Target: putative c'cytochrome from Nitrincola.

Target sequence: MKKVALTCLTASLLFGSGMALADAAASVEYRQSVFKVVKWHMDSLGAMARGDVEFNADAAVHHARQVNAMSYMAQEGFGEGTLGGDAKPEIWSNWDQFAGGMERFQEVSGALVVAAEEGSLQALRPAVGQMGQTCRTCHDNFRN

Starting antibody Fv, numbered sequentially along each chain: VH: EVQLVESGGGLVQPGGSLRLSCAASGYTFSKYDIHWVRQAPGKGLEWIGGIDTRSGLTIFSPKFKGRFTISADTSKNTAYLQMNSLRAEDTAVYYCARDAFGSAFGYWGQGTLVTVSS VL: DIQMTQSPSSLSASVGDRVTITCRASSSVTNLPVHWYQQKPGKAPKLLIYSTDELQSGVPSRFSGSRSGTDFTLTISSLQPEDFATYYCQQDYNEPTFGQGTKVEIK

Predicted structure:
């Protein structure tokens, strides 16, 4: 919700403006780390889906579960005032769209887990494709 | 049964604008992206862009970014292609399509013809 | 972006012939996902093959897809009269791009 409920704590933080800059840098590092973990596991799934490496059903489930776990952690790193890295300001000016994209990421990565659990390359390939599309859409709108 | 129906095509003068509609039915609209693909007379298929119907986020071919916009209205299960500053080379049949697997377009509308001519 | 160069641009074949159509990707990325579409005059494209070699539901088994390096092939094992159409490949690794099409004429 865009409504900001200011408290006595916010008044205290106004006197510690250096803390706001440190919080932004920490948030940038946090979300960059989350997406590096996502990339690591998605690269493995992509390699299996493309046939670059041998399909391994247990590995596919493992990687899909890690991506899904990260999908629930990513948005936390985009609090107000945390502009930095490759992030566009549109994340915060279009917050409802950004949050909707994060919900889509959670939904699609959940479906990726279900597809991986079926244990076949035939089930995995379309789910990996859907994840790729979801990533591209978010990146084009919100990352430089 | 998944159905996509385009509408809003017609004759328009160069420099004009036109909005196309893609009415979707037979599935949960917010779960799948909608894409726009065009085909000039006697030519091949050309991808324009797509929209995540839940978030409203769009992606575009670099060729069309800036002149064309894509939107969706989830209350009407409808996606739109707004085309501005139209040129003669924009004359084409415009299709909307829904993905089946990533950007594999398993479902297509019948297309709507846009003619840009003085 | 990845360019898909499709060949031949047209061909003529008799009923029962084996037909092959090739798309070459401009990228050295191995195993990029490639989809194949059939389009008949006045109709929307129809998905035939997805993810390089997966047959779409309802598509006859005479259609198949394969890959060798950056070359992707659509094969019709025994051409039927209803296979007169234009065929397109499409890559799906990043932004979708289509080949320019191959018109198959039955003679």
């Amino acid at each position: 919700m865009k409504k900001v409920a200011l408290t006595c704590l916010t008044a205290s933080l106004l006197f510690g403006s250096g803390m706001a800059l440190a919080d932004a840098a920490a948030s940038v590092e946090y979300r960059q780390s989350v997406f590096k973990v996502v990339k690591w596991h998605m690269d493995s799934l992509g390699a299996m889906a493309r046939g670059d490496v041998e399909f391994n059903a247990d590995a596919a489930v493992h990687h899909a579960r890690q991506v899904n776990a990260m999908s629930y952690m990513a948005q936390e790193g985009f609090g107000e005032g945390t502009l930095g890295g490759d992030a566009k300001p549109e994340i915060w000016s279009n917050w409802d769209q950004f949050a909707g994209g994060m919900e889509r990421f959670q939904e699609v990565s959940g479906a990726l887990v279900v597809a991986a659990e079926e244990g076949s390359l035939q089930a995995l390939r379309p789910a990996v494709g859907q994840m790729g599309q979801t990533c591209r859409t978010c990146h084009d709108n919100f990352r430089n | 049964e998944v159905q996509l129906v385009e509408s809003g095509g017609g004759l328009v003068q160069p420099g004009g604008s036109l909005r196309l509609s893609c009415a979707a039915s037979g599935y949960t609209f917010s779960k799948y992206d909608i894409h726009w693909v065009r085909q000039a007379p006697g030519k091949g298929l050309e991808w324009i862009g797509g929209i995540d119907t839940r978030s409203g986020l769009t992606i575009f071919s670099p060729k069309f970014k800036g002149r064309f916009t894509i939107s969706a209205d989830t209350s009407k299960n409808t996606a739109y292609l707004q085309m501005n500053s139209l040129r003669a080379e924009d004359t084409a049949v415009y299709y909307c399509a829904r993905d089946a697997f990533g950007s594999a377009f398993g479902y297509w509308g019948q297309g709507t013809l846009v003619t840009v001519s003085s | 972006d990845i360019q898909m160069t499709q060949s031949p641009s047209s061909l003529s074949a008799s009923v029962g012939d084996r037909v092959t159509i090739t798309c070459r990707a401009s990228s050295s990325v191995t195993n990029l996902p490639v989809h194949w579409y059939q389009q008949k005059p006045g109709k929307a494209p129809k998905l035939l093959i997805y993810s390089t070699d997966e047959l779409q539901s309802g598509v006859p088994s005479r259609f198949s897809g394969s890959r060798s390096g950056t070359d992707f092939t659509l094969t019709i094992s025994s051409l039927q009269p209803e296979d007169f159409a234009t065929y397109y490949c499409q890559q799906d690794y990043n932004e979708p791009t289509f080949g320019q099409g191959t018109k198959v004429e039955i003679k």

All structures and outcomes here are computed rather than measured, and come from assessing the interface in predicted complexes.

## Trial 1: L:N94

N to G at position L:94 gives weaker predicted binding. (L: marks the binder's light chain and H: its heavy chain; target residues have no prefix.) In CDR-L3, L:N94 only grazes R136, yet the glycine variant cannot be placed reliably on the target. So slight a contact hardly explains the loss, although glycine may loosen the loop that presents L:D92 and L:Y93 to R136. The starting design remains the baseline.

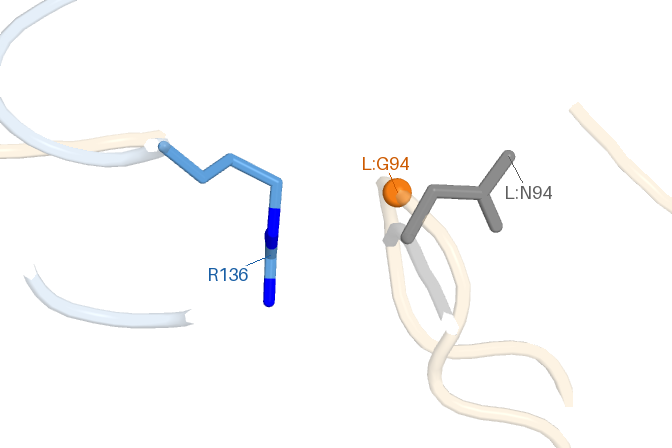
N to G at position L:94 beside R136, with the old side chain in gray, the new one in orange and target residues in blue. In every panel, a dashed line is a polar contact in that particular model; the description keeps to bonds found in a majority of the models.

## Trial 2: H:G102

G to L at position H:102 is predicted to be damaging. This CDR-H3 glycine lightly touches P126, G129, Q130 and Q133 along a target helix. With leucine, no dependable binding arrangement emerges, which suggests too little room for a bulky, nonpolar side chain so near the helix. The substitution is dropped.

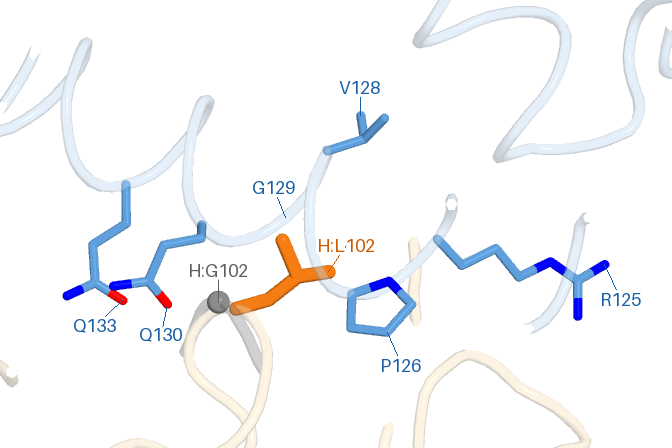
G to L at position H:102, overlaid on the baseline pose, with P126, G129, Q130 and Q133.

## Trial 3: L:N31

With N to E at position L:31, predicted affinity is lower. In CDR-L1, L:N31 rests against R50. Glutamate could in principle pair with that arginine, but the variant's position on the target is uncertain. Repulsion from the target's nearby D52 is one possible cause. The baseline keeps its neutral asparagine.

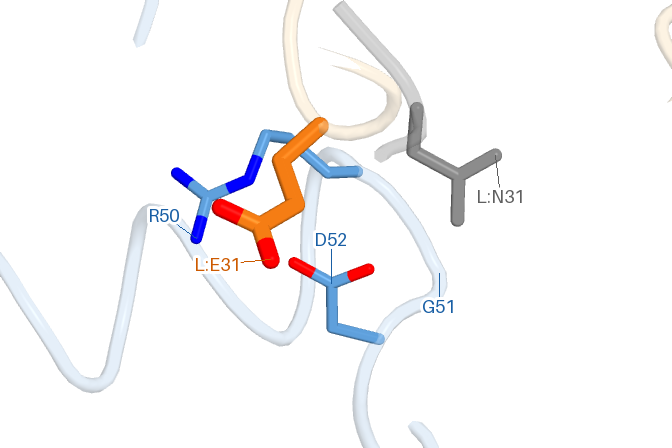
N to E at position L:31, overlaid on the baseline pose, with the target's R50, G51 and D52.

## Trial 4: H:L57

The substitution is L to I at position H:57, and the modelled interface deteriorates. This CDR-H2 leucine nestles against Q97, N141 and F142, whereas the isoleucine variant has no well-defined placement. The two side chains match in size and are both hydrophobic, so shape is the likely issue: isoleucine branches closer to the backbone. Leucine stays.

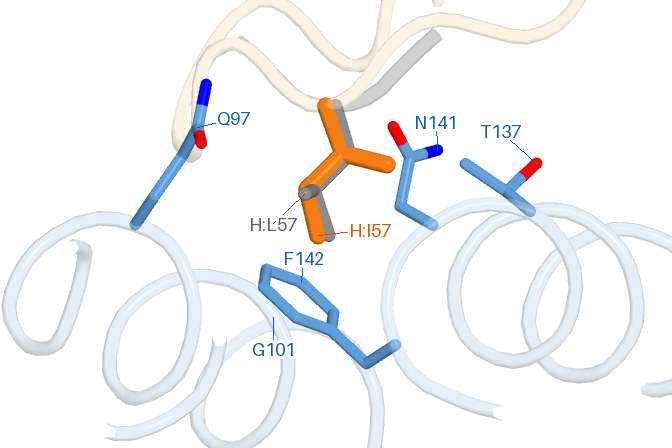
L to I at position H:57, among Q97, T137, N141 and F142.

## Trial 5: L:E54

E to F at position L:54 makes predicted binding much stronger. The CDR-L2 glutamate lies against Q122 and forms a salt bridge with R125. Phenylalanine gives up that charge pair and sits against L121 and R125.

An aromatic ring can cover both a leucine and the long flank of an arginine, which plausibly outweighs an exposed salt bridge. The neighbouring L:D53 already pairs with R125, so a second acid may have added little. The variant with L:F54 becomes the baseline.

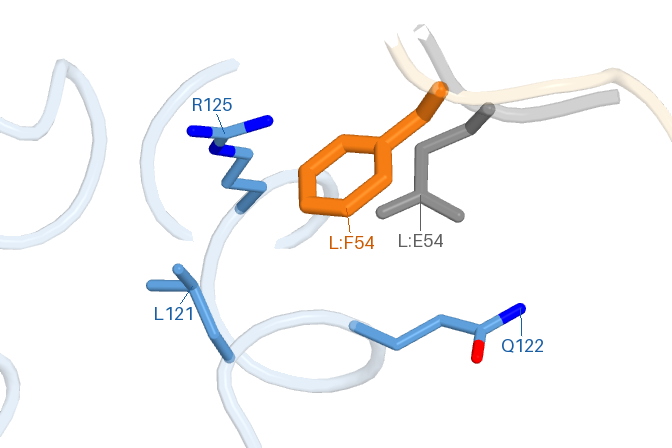
E to F at position L:54, with L121, Q122 and R125.

## Trial 6: H:F101

F to M at position H:101 is predicted to be tolerated, leaving the design about level with the baseline. Both side chains reach from CDR-H3 to P126. In this setting, flexible methionine seems able to supply much the same nonpolar contact as the ring. With no clear gain, H:F101 is retained.

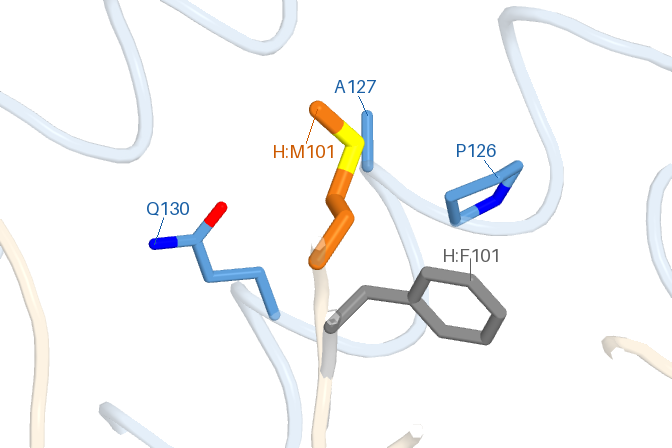
F to M at position H:101, near P126, A127 and Q130.

## Trial 7: H:L57

L to I at position H:57, now on the baseline carrying L:F54, leaves predicted affinity far lower. Leucine's contacts with Q97, N141 and F142 again give way to a complex too uncertain to interpret. The light-chain gain apparently cannot make up for the altered branching at this heavy-chain site. The baseline is unchanged.

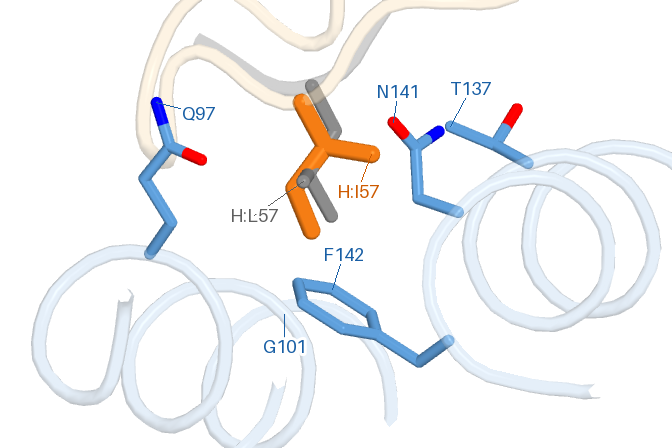
L to I at position H:57, with Q97, G101, T137, N141 and F142.

## Trial 8: H:S55

After S to Y at position H:55, predicted binding is about the same. The CDR-H2 serine sits against G100. Tyrosine keeps that contact and adds a backbone hydrogen bond with Q97 and a hydrogen bond to E103. Elsewhere, the backbone hydrogen bond between H:K31 and R104 disappears. Gains and losses may cancel, so a residue's own contacts are an incomplete guide to its value. The substitution is not carried forward.

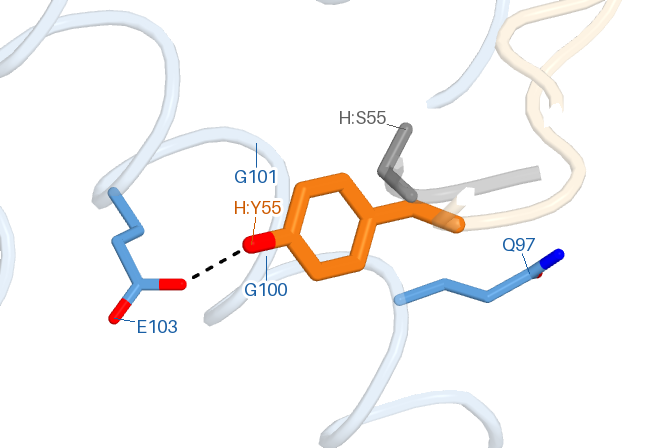
S to Y at position H:55, alongside Q97, G100 and E103.

## Trial 9: H:G102

With G to S at position H:102, the modelled interface improves. In the baseline, glycine makes a backbone hydrogen bond with Q130. Serine preserves it, adds a backbone hydrogen bond with Q133, and both touches G129 and hydrogen-bonds to its backbone. Farther away, the framework residue L:Y50 gains a hydrogen bond to Q122 and contact with P126, while H:I59 loses contact with D140 and L:D92 loses its salt bridge to R136.

Set beside leucine in trial 2, this suggests a tight space that admits a small polar side chain able to bond to the helix backbone. The distant shifts may also contribute. H:S102 joins L:F54 in the baseline.

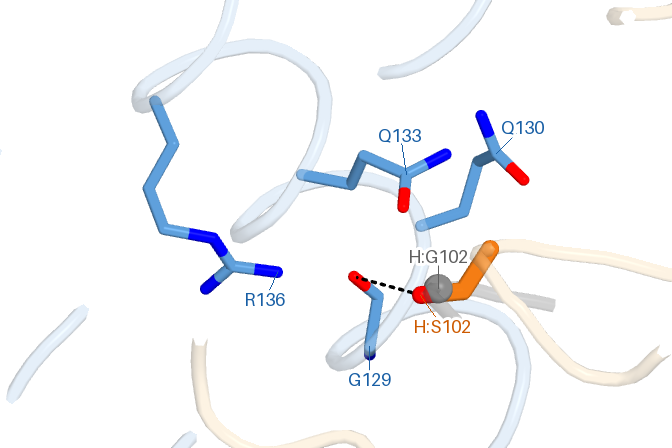
G to S at position H:102, with G129, Q130, Q133 and R136.

## Trial 10: H:F101

F to M at position H:101, this time next to H:S102, is predicted to be harmful. Methionine still meets P126 as phenylalanine does, but H:S102 loses its backbone hydrogen bond with Q133. The rigid ring may help hold the loop where serine can make that bond. This would explain why the same substitution is neutral in trial 6, where the neighbour is glycine. Phenylalanine stays.

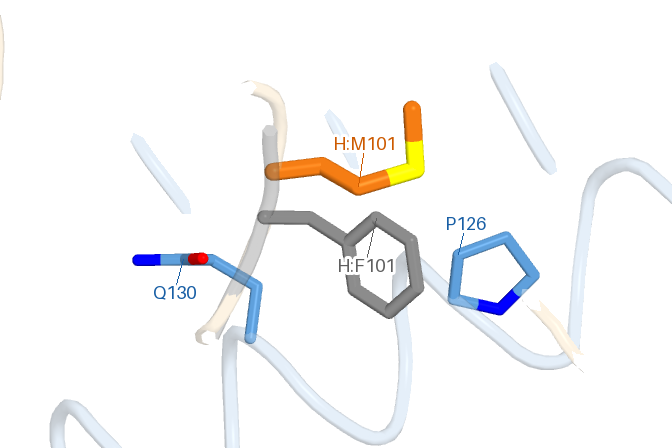
F to M at position H:101, beside P126 and Q130.

## Trial 11: H:L57

L to W at position H:57 yields much weaker predicted binding. Leucine's fit against Q97, N141 and F142 is replaced by an unreliable model of the complex. The indole ring is probably too large for this space. Together with the isoleucine results, this points to a site sensitive to both size and shape. H:L57 is kept.

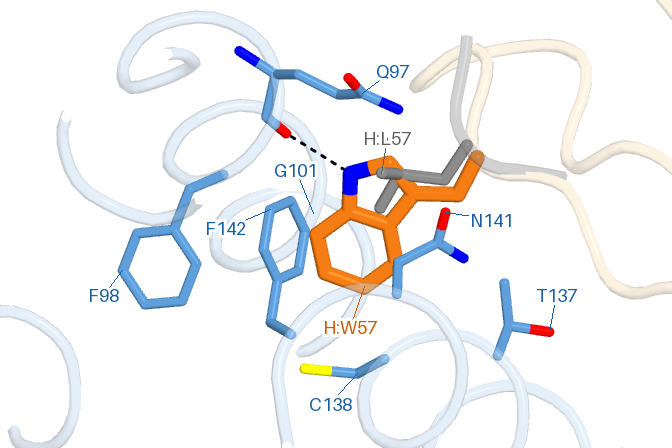
L to W at position H:57, surrounded by Q97, F98, T137, C138, N141 and F142.

## Trial 12: H:S103

S to F at position H:103 lowers predicted affinity. This CDR-H3 serine hydrogen-bonds to Q133; phenylalanine instead leans on Q133 and makes a backbone hydrogen bond with it. H:D99 gains a hydrogen bond to Q133, and H:F101 gains contact with Q130. However, H:S102 loses its hydrogen bonds with G129 and Q130, and L:Y50 loses its bond to Q122. The ring appears to rearrange a polar network at a cost the new contacts do not repay. The baseline stands.

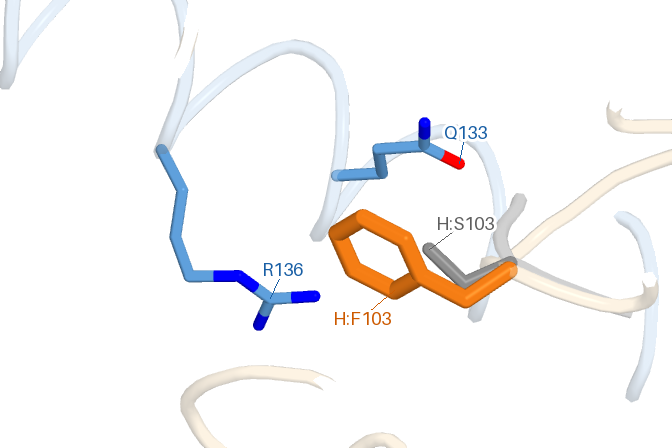
S to F at position H:103, with Q133 and R136.

## Trial 13: H:S103

On changing S to V at position H:103, the modelled interface deteriorates. Valine touches Q133 but has no hydroxyl to replace serine's hydrogen bond. Next door, H:S102 loses its hydrogen bonds with G129 and Q133. Since both a modest and a large hydrophobic residue disturb that neighbour, this position probably needs to be small and polar. Serine is retained.

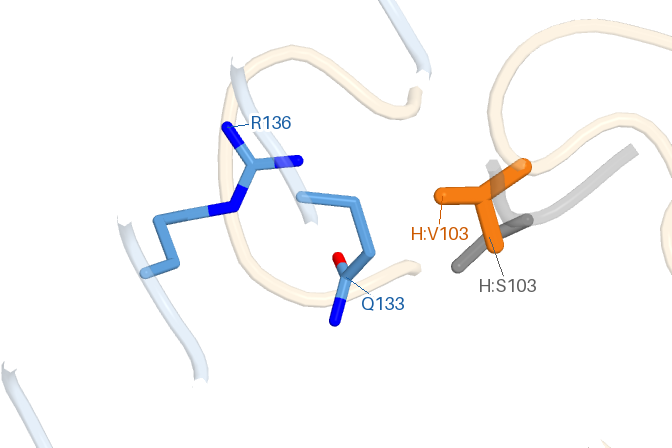
S to V at position H:103, next to Q133 and R136.

## Trial 14: H:R54

R to L at position H:54 is predicted to be advantageous. The CDR-H2 arginine forms salt bridges with E103 and E107, whereas leucine lies against E103 and R104. The partners of R104 also change: it gains a backbone hydrogen bond with H:S30 and a salt bridge with H:D52, and loses its salt bridge with H:D33.

Removing a nearby positive charge may let R104 settle more favourably against the binder, while leucine covers the aliphatic parts of the helix's charged side chains. H:L54 enters the baseline.

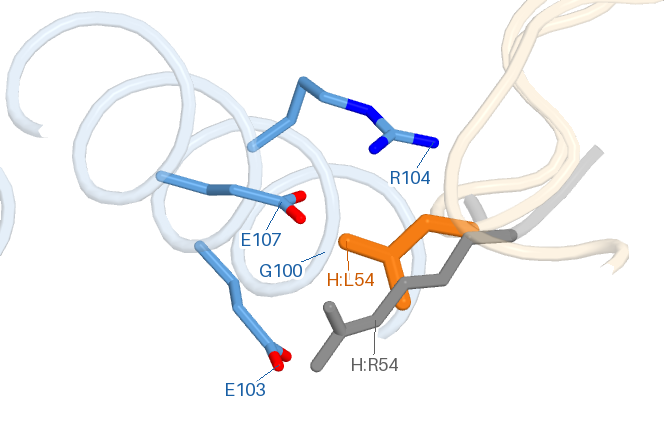
R to L at position H:54, with G100, E103, R104 and E107.

## Final design

The best design combines E to F at position L:54, G to S at position H:102 and R to L at position H:54. Its predicted binding is much stronger than that of the starting Fv, and its interface is modelled with confidence.

Final sequence: VH: EVQLVESGGGLVQPGGSLRLSCAASGYTFSKYDIHWVRQAPGKGLEWIGGIDTLSGLTIFSPKFKGRFTISADTSKNTAYLQMNSLRAEDTAVYYCARDAFSSAFGYWGQGTLVTVSS VL: DIQMTQSPSSLSASVGDRVTITCRASSSVTNLPVHWYQQKPGKAPKLLIYSTDFLQSGVPSRFSGSRSGTDFTLTISSLQPEDFATYYCQQDYNEPTFGQGTKVEIK

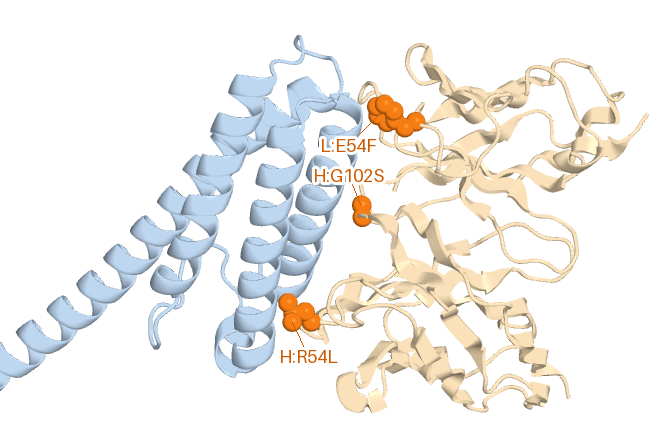
The whole final complex, with the target in pale blue, the binder in pale orange and side chains that differ from the start as orange spheres.

## What the predictions favour

On this mostly helical site, the predictions favour nonpolar packing at some positions where salt bridges look natural. An aromatic ring at L:54 covers L121, Q122 and R125, with acidic L:D53 supplying the charge pair. Likewise, leucine at H:54 meets E103 and R104, while H:D52 pairs with R104.

Along G129, Q130 and Q133, the models prefer small hydrogen-bonding residues, with serine at both H:102 and H:103, beside phenylalanine at H:101 against P126. At H:57, leucine is the best of the residues tried for the surface formed by Q97, T137, N141 and F142.

The substitutions to avoid, by these predictions, are hydrophobic side chains at H:102 or H:103, isoleucine or tryptophan at H:57, glutamate at L:31, glycine at L:94, and methionine at H:101 once H:S102 is present.